The target is a type III secretion system apparatus protein from Enterobacterales.

Target sequence: MIKNLLSLTERRLERIKQQQQMLRRSLQALQQQQHDIRTRIQVLETQSSLYDQAAELTREAFFERQRHKAALLAEIARQLYDLENILAEQITLEKKQRQMQCQLRETNNRYEKFRTYLKRESNRRRLNRELQQQHEIEELSTYGGDKAGSQ

Starting minibinder sequence: SVIASLKKILRKIVAYYGGLLAAADDDDERRELRRELREALRFVFSVLSKALRRSRRRRRRRRRR

Predicted complex (target, then binder):
């Protein structure tokens, strides 16, 4: 009965550890994606700032400059939207990570309780066998053979 | 911010074409300038509208957490 519970608890610990490893990899990937997006935004902002310089332009060049700047800002807005999605997912995964740490701790405590119980039960049965053997030896020494046989 | 920068672009376009319209003496030239202004504003306003919708969605998500 308890041996089956120990085995079940051991398998649960392994599953939790595997899930933690996958979650850690996912968080690392999100952190890398966040870095890449922030870097791209910095590049886009720098490119956009080049169009802030005063210049005498033809009407056609002025229109093209404003169009290109607006397109860069549209891309920045898209990147900011994606960044917000990544940050939201990171918060969700971080909550799950904390929950899994609690589950691991609780499951490990149960595992140790079952293991300790089985160890104590095994030791008690061994001691009972040793006491019975000692009693049997003492009976043989008293009735069936004094030391004349040997030592 | 992106929204503030887009608003600056809109003001810059209006100011640029406003100056050209004030200096124009020919009705055909003024008509062409107004057409160009409408086209430029339509493009940038479209980008601004998308950015405003994305900003409202981000604020709603933050409050719901």
């Amino acid at each position: 009965m308890i041996k089956n519970l120990l085995s079940l608890t051991e398998r649960r610990l392994e599953r939790i550890k595997q899930q933690q490893q996958m979650l850690r990899r996912s968080l690392q990937a999100l952190q890398q994606q966040q870095h890449d997006i922030r870097t791209r935004i910095q590049v886009l902002e720098t490119q956009s700032s080049l169009y802030d310089q005063a210049a005498e332009l033809t009407r056609e060049a002025f229109f093209e400059r404003q169009r290109h700047k607006a397109a860069l800002l549209a891309e920045i807005a898209r990147q900011l939207y994606d960044l917000e999605n990544i940050l939201a997912e990171q918060i969700t995964l971080e909550k799950k990570q904390r929950q899994m740490q609690c589950q691991l701790r609780e499951t490990n405590n149960r595992y140790e309780k079952f293991r300790t119980y089985l160890k104590r039960e095994s030791n008690r049965r061994r001691l009972n066998r040793e006491l019975q053997q000692q009693h049997e030896i003492e009976e043989l020494s008293t009735y069936g053979g004094d030391k004349a046989g040997s030592q | 911010s992106v929204i503030a920068s887009l608003k600056k672009i809109l003001r810059k376009i209006v100011a640029y074409y406003g100056g050209l319209l004030a200096a124009a003496d020919d009705d055909d030239e003024r008509r062409e300038l107004r057409r160009e202004l409408r086209e430029a504003l339509r493009f940038v306003f479209s980008v601004l509208s998308k950015a405003l919708r994305r900003s409202r969605r981000r604020r709603r998500r933050r409050r719901r957490r």

All structures and binding outcomes described here are computed predictions, not measurements.

Round 1 introduces Y17S and R54K into the starting design, and predicted binding is weaker. In the parent, Tyr17 on the binder's first helix rests against the target's Arg59 and Phe62, while Arg54 on the second helix lies against the target's Tyr81. Serine gives up the aromatic ring, and lysine keeps the charge but lacks the flat guanidinium group. Either loss could matter, but the variant has no reliable placement on the target to examine.

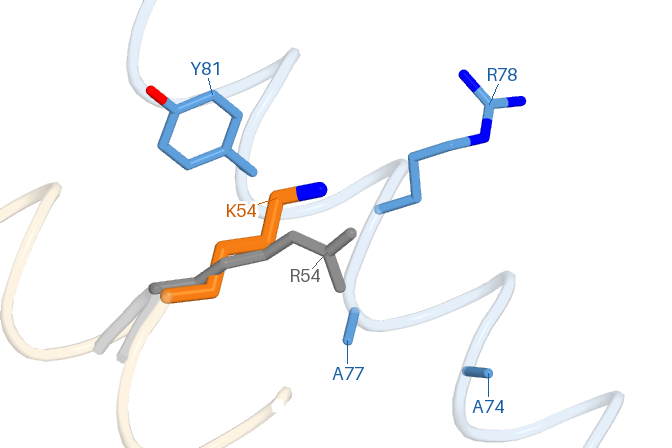
R54K overlaid on the parent's pose near target Ala74, Ala77, Arg78 and Tyr81, with the old side chain gray, the new one orange and target residues blue. Dashes in these pictures mark polar contacts in a single prediction; only those that persist from model to model count as bonds in the text.

Round 2 pairs L6F with I9E and is disfavored by the calculation. On the first helix, the parent's Leu6 covers target Ala70 and Leu73, and its Ile9 meets target Lys69 and Ala70. The variant's position is uncertain. Glutamate might pair with the lysine, but it would also put a charge over a largely nonpolar patch, beside a bulkier ring.

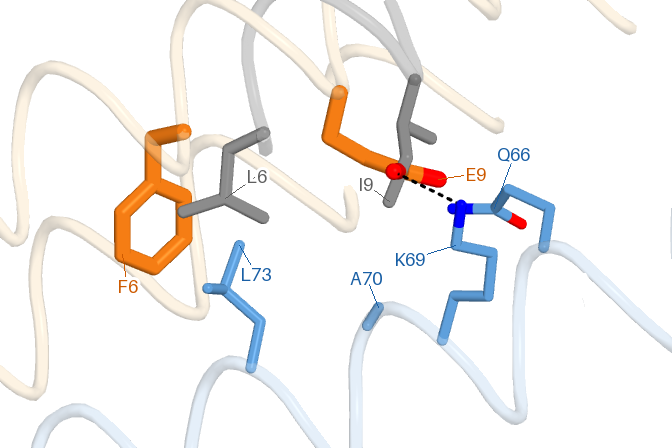
L6F and I9E with target Gln66, Lys69, Ala70 and Leu73.

In round 3, L20E and E36D together are predicted to be deleterious. The parent holds the target's Arg59 from both helices, through contact with Leu20 and a salt bridge from Glu36. Adding acid near an arginine can look attractive, yet no dependable complex emerges. Nonpolar cover for the arginine's stem may be lost, or aspartate may be too short to reach its tip.

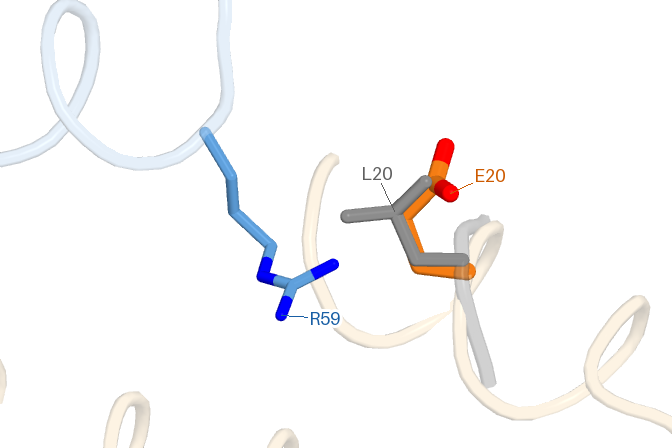
L20E overlaid on the parent's pose beside target Arg59.

Round 4 makes V2A and Y16Q, and the pair is predicted to be roughly neutral. The binder nevertheless sits differently. Its residue 2 moves from target Leu73 and Ile76 to Glu84, and its residue 16 from target Phe62 to Lys69. A similar outcome in another pose does not show that the original contacts are dispensable. The starting design remains the parent.

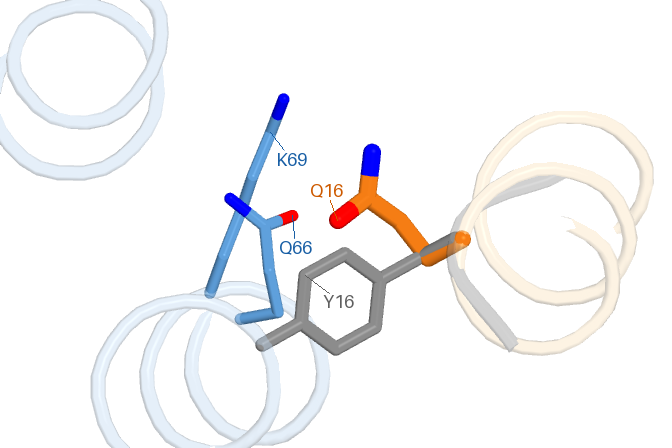
Y16Q with target Gln66 and Lys69, the old binder overlaid on the new pose.

With A51D and R61Q in round 5, predicted binding weakens. Both positions lie on the second helix, where the parent's Ala51 grazes target Ala77 and its Arg61 forms a hydrogen bond to target Asn85. The model cannot place the variant with confidence. Aspartate would bring a charge toward a methyl group that cannot compensate it, and the shorter glutamine may miss the hydrogen bond.

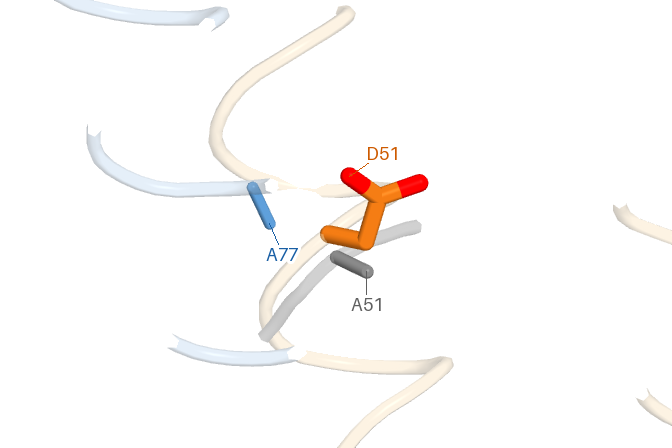
A51D overlaid on the parent's pose beside target Ala77.

Round 6 combines L6F with I13V, which the calculation disfavors. The parent's Ile13 touches target Gln66, and valine shortens that reach, while phenylalanine again replaces the leucine over target Ala70 and Leu73. No clear binding mode results. The recurrence of L6F suggests that a rigid ring suits this spot poorly, although its companions could explain both outcomes.

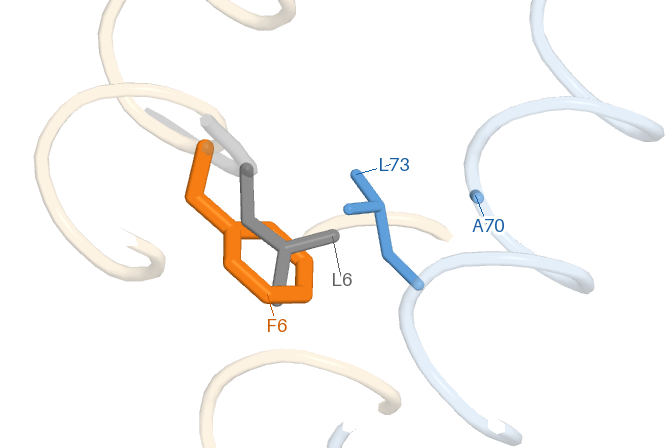
L6F overlaid on the parent's pose near target Ala70 and Leu73.

In round 7, E36S and E39M give weaker predicted binding. Serine cannot reproduce the salt bridge from the binder's Glu36 to target Arg59. Methionine seems a reasonable substitute for the binder's Glu39, which lies against target Phe63, but the uncertain pose hides any benefit it might bring.

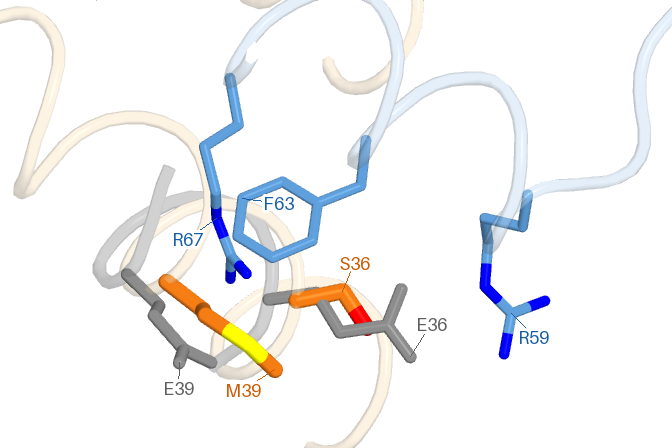
E36S and E39M overlaid on the parent's pose near target Arg59, Phe63 and Arg67.

Round 8 tests V2F with E36P, a combination predicted to be deleterious. The parent's Val2 sits against target Leu73 and Ile76, where a ring would need more room. Proline removes the charge facing target Arg59 and, lacking a backbone amide hydrogen, may also distort the second helix. The variant finds no convincing position.

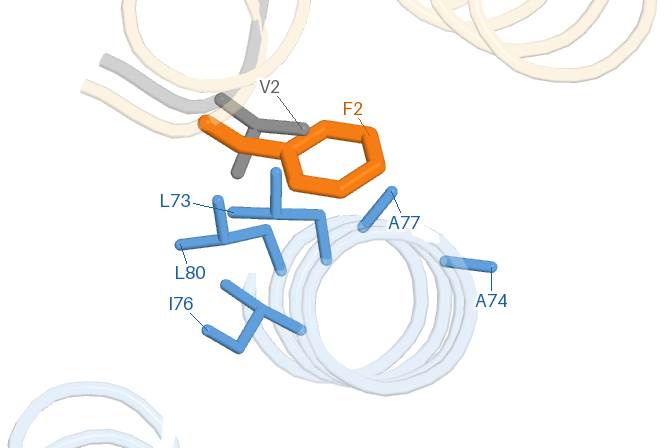
V2F overlaid on the parent's pose near target Leu73, Ala74, Ile76, Ala77 and Leu80.

Round 9 brings E36Q and F43H, and predicted binding is weaker, with the complex poorly defined. Glutamine has about the size of the binder's Glu36 but no charge to offer target Arg59. Histidine is smaller and more polar than the binder's Phe43, and probably makes a poorer cover for target Arg67 and Ala70.

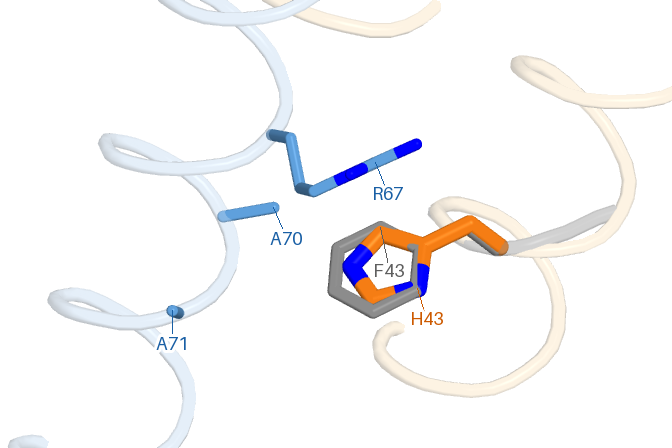
F43H overlaid on the parent's pose near target Arg67, Ala70 and Ala71.

The calculation disfavors Y17G and E36S in round 10. Together they remove the binder's ring beside target Arg59 and Phe62 and its salt bridge to that same arginine. Glycine may also loosen the first helix. The pose is again unreliable, as might be expected when one patch loses support from both helices.

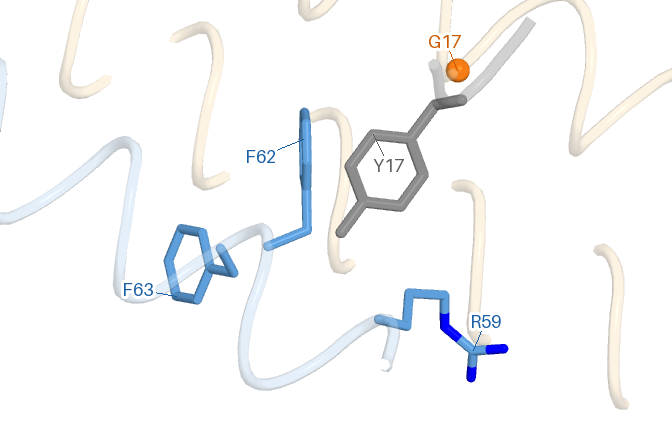
Y17G overlaid on the parent's pose near target Arg59, Phe62 and Phe63.

Round 11 makes R54F and R57G, and predicted binding is stronger. Where the binder's Arg54 meets only target Tyr81, Phe54 also reaches target Ala77 and Arg78. A phenyl ring can cover a methyl group, an arginine stem and another ring without placing like charges together. Binder residue 57 only brushes target Tyr81 both before and after. The contacts thus point to Phe54, though the mutations are not tested separately. This variant becomes the parent.

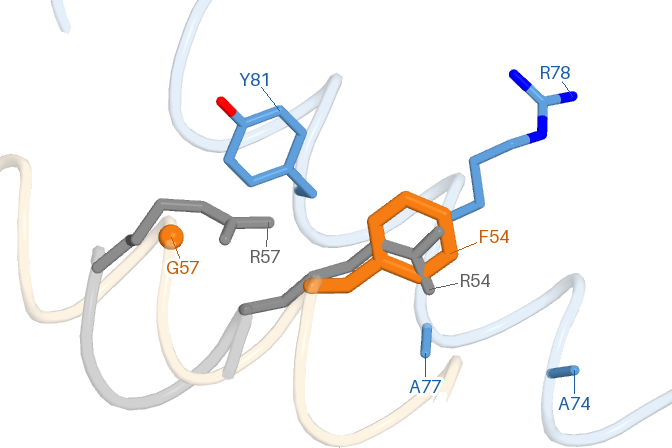
R54F and R57G with target Ala74, Ala77, Arg78 and Tyr81.

In round 12, E36W and A40W are predicted to be strongly deleterious. The parent's Glu36 pairs with target Arg59, and its small Ala40, a helical turn away, touches target Phe63. The variant cannot be docked with any certainty. Neighboring tryptophans may overfill this space, and they also sacrifice the salt bridge.

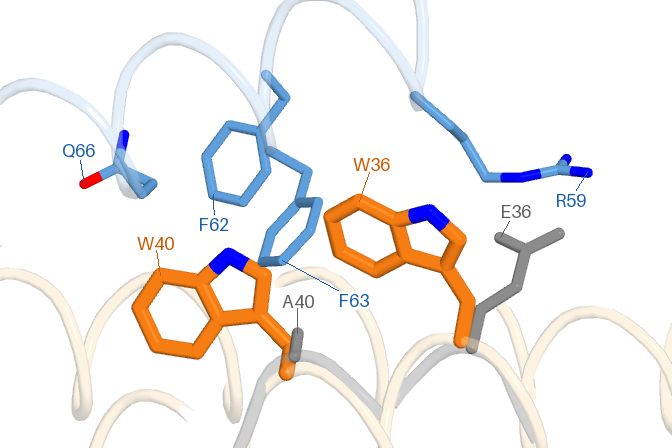
E36W and A40W overlaid on the parent's pose near target Arg59, Phe62, Phe63 and Gln66.

With E36Q and G57M in round 13, predicted binding is much weaker and the placement doubtful. The binder's Gly57 has only marginal contact with target Tyr81, so the parent's contacts say little about methionine there. Glutamine once more neutralizes the partner of target Arg59, a likely contributor given the earlier mutations at binder position 36.

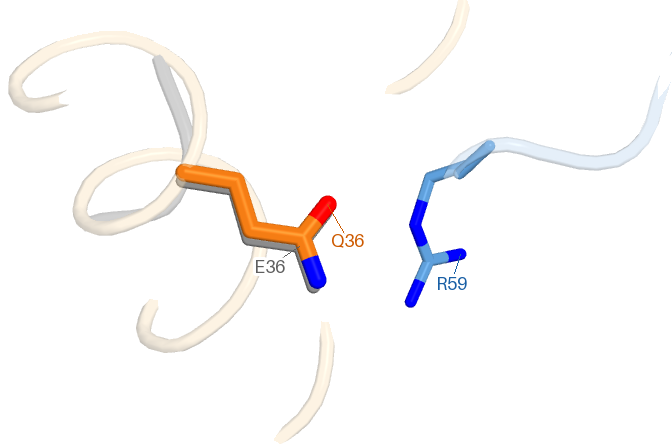
E36Q overlaid on the parent's pose beside target Arg59.

Round 14 introduces V47Q and K50T and is strongly favored by the calculation. Midway along the second helix, Val47 touches target Ala70 and Ala74, and the longer Gln47 extends to target Ala71 as well. Thr50 skims target Ala74, whereas Lys50 has no lasting contact. Elsewhere, the binder's Val44 gains target Ala70 and its Arg58 gains target Leu80. The helix may seat better over the shallow alanine patch, since glutamine is unbranched near the backbone and more helix-friendly than valine. Both mutations pass into the new parent.

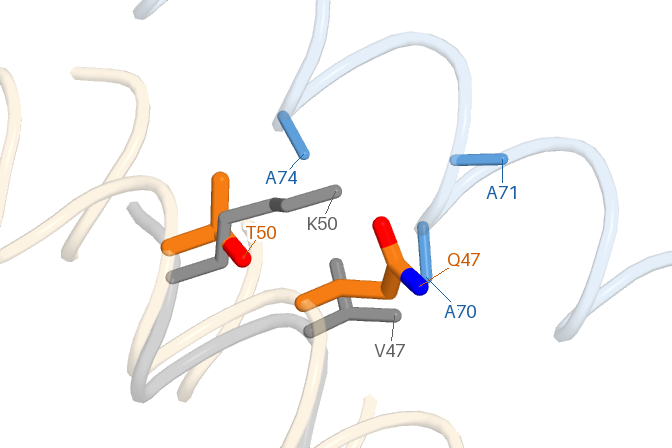
V47Q and K50T with target Ala70, Ala71 and Ala74.

Round 15 combines E39W with the reversion Q47V, and predicted binding is far weaker. The binder's Trp39 touches target Phe63 just as Glu39 does, gaining no new partner for its bulk. Val47 gives up target Ala71, the binder's Val44 loses target Ala70, and its Lys12 loses target Phe62. This partial undoing of the previous gains supports a role for Gln47, although the tryptophan may share responsibility.

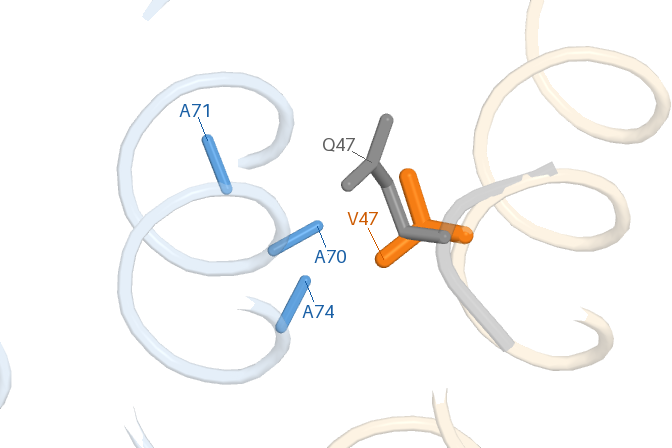
Q47V with target Ala70, Ala71 and Ala74.

In round 16, A40L and R61L are predicted to be beneficial. The binder's Leu40 keeps alanine's contact with target Phe63 and adds target Gln66 and Arg67. Its Arg61, which in this parent only grazes target Tyr81, becomes a leucine nestled against target Tyr81, Glu84 and Asn85. Both leucines plausibly fill spare room, using the carbon portions of polar side chains as contact surface. The binder's Tyr17, Phe43 and Arg62 also gain contact with target Phe62, Ala71 and Glu84, respectively, while its Arg58 leaves that glutamate. The variant takes over as parent.

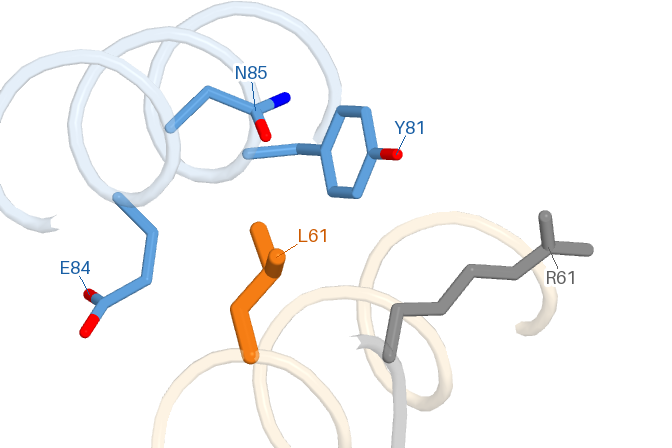
R61L with target Tyr81, Glu84 and Asn85, the old binder overlaid on the new pose.

Round 17 makes E32F and L61F, and the calculation strongly disfavors the pair. The parent's Glu32 lies at the fringe of target Arg59, so its replacement removes a potentially helpful charge. At binder position 61, a ring may be too broad for the space leucine occupies among target Tyr81, Glu84 and Asn85. Without a trustworthy pose, these explanations cannot be told apart.

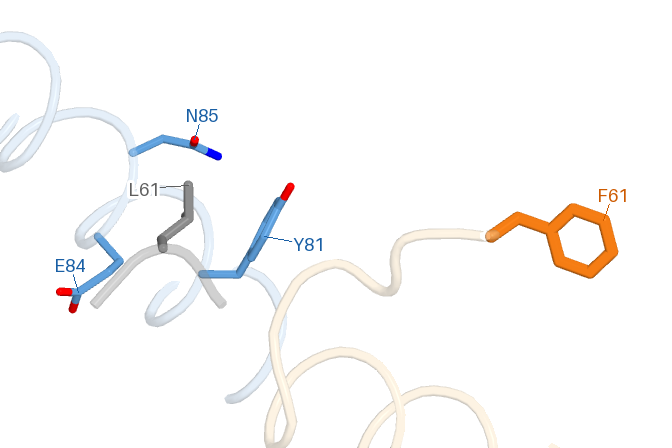
L61F overlaid on the parent's pose near target Tyr81, Glu84 and Asn85.

The best design is that of round 16, carrying A40L, V47Q, K50T, R54F, R57G and R61L. Its predicted binding is much stronger than that of the starting design, and its interface is modelled with confidence.

Final sequence: SVIASLKKILRKIVAYYGGLLAAADDDDERRELRRELRELLRFVFSQLSTALRFSRGRRRLRRRR

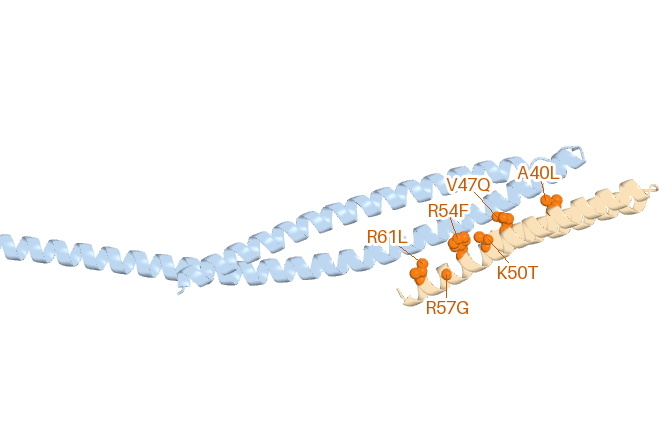
The whole final complex, with the target pale blue, the binder pale orange and side chains that differ from the start as orange spheres.

The predictions favor a binder that lays two helices along the target from Arg59 to Ile91. At one end, target Arg59 is best served by a salt bridge from binder Glu36, with Tyr16, Leu20 and Leu33 around it and Tyr17 against target Phe62. Every variant lacking Glu36 is disfavored, though each carries a second mutation. The first helix also supplies aliphatic side chains at positions 2, 6, 9 and 13 along the target from Gln66 to Ile76.

On the second helix, the favored designs have leucine at 40 against target Phe63, Gln66 and Arg67, phenylalanine at 43, and glutamine at 47 over the target's alanines, with threonine nearby at 50. Around target Tyr81 they have an aromatic ring at 54 and leucine at 61. The binder's Arg62 and Arg65 complete the interface with salt bridges to target Glu84.

Because the mutations come in pairs, the cautions are inferences. The predictions argue against removing the acid at binder position 36, shrinking Tyr17, or placing acids at the nonpolar contact positions 9, 20 and 51. They also discourage bulk for its own sake: a new ring at 54 accompanies a gain, but new rings at 2, 6, 32, 36, 39, 40 and 61 appear only in variants with weaker predicted binding.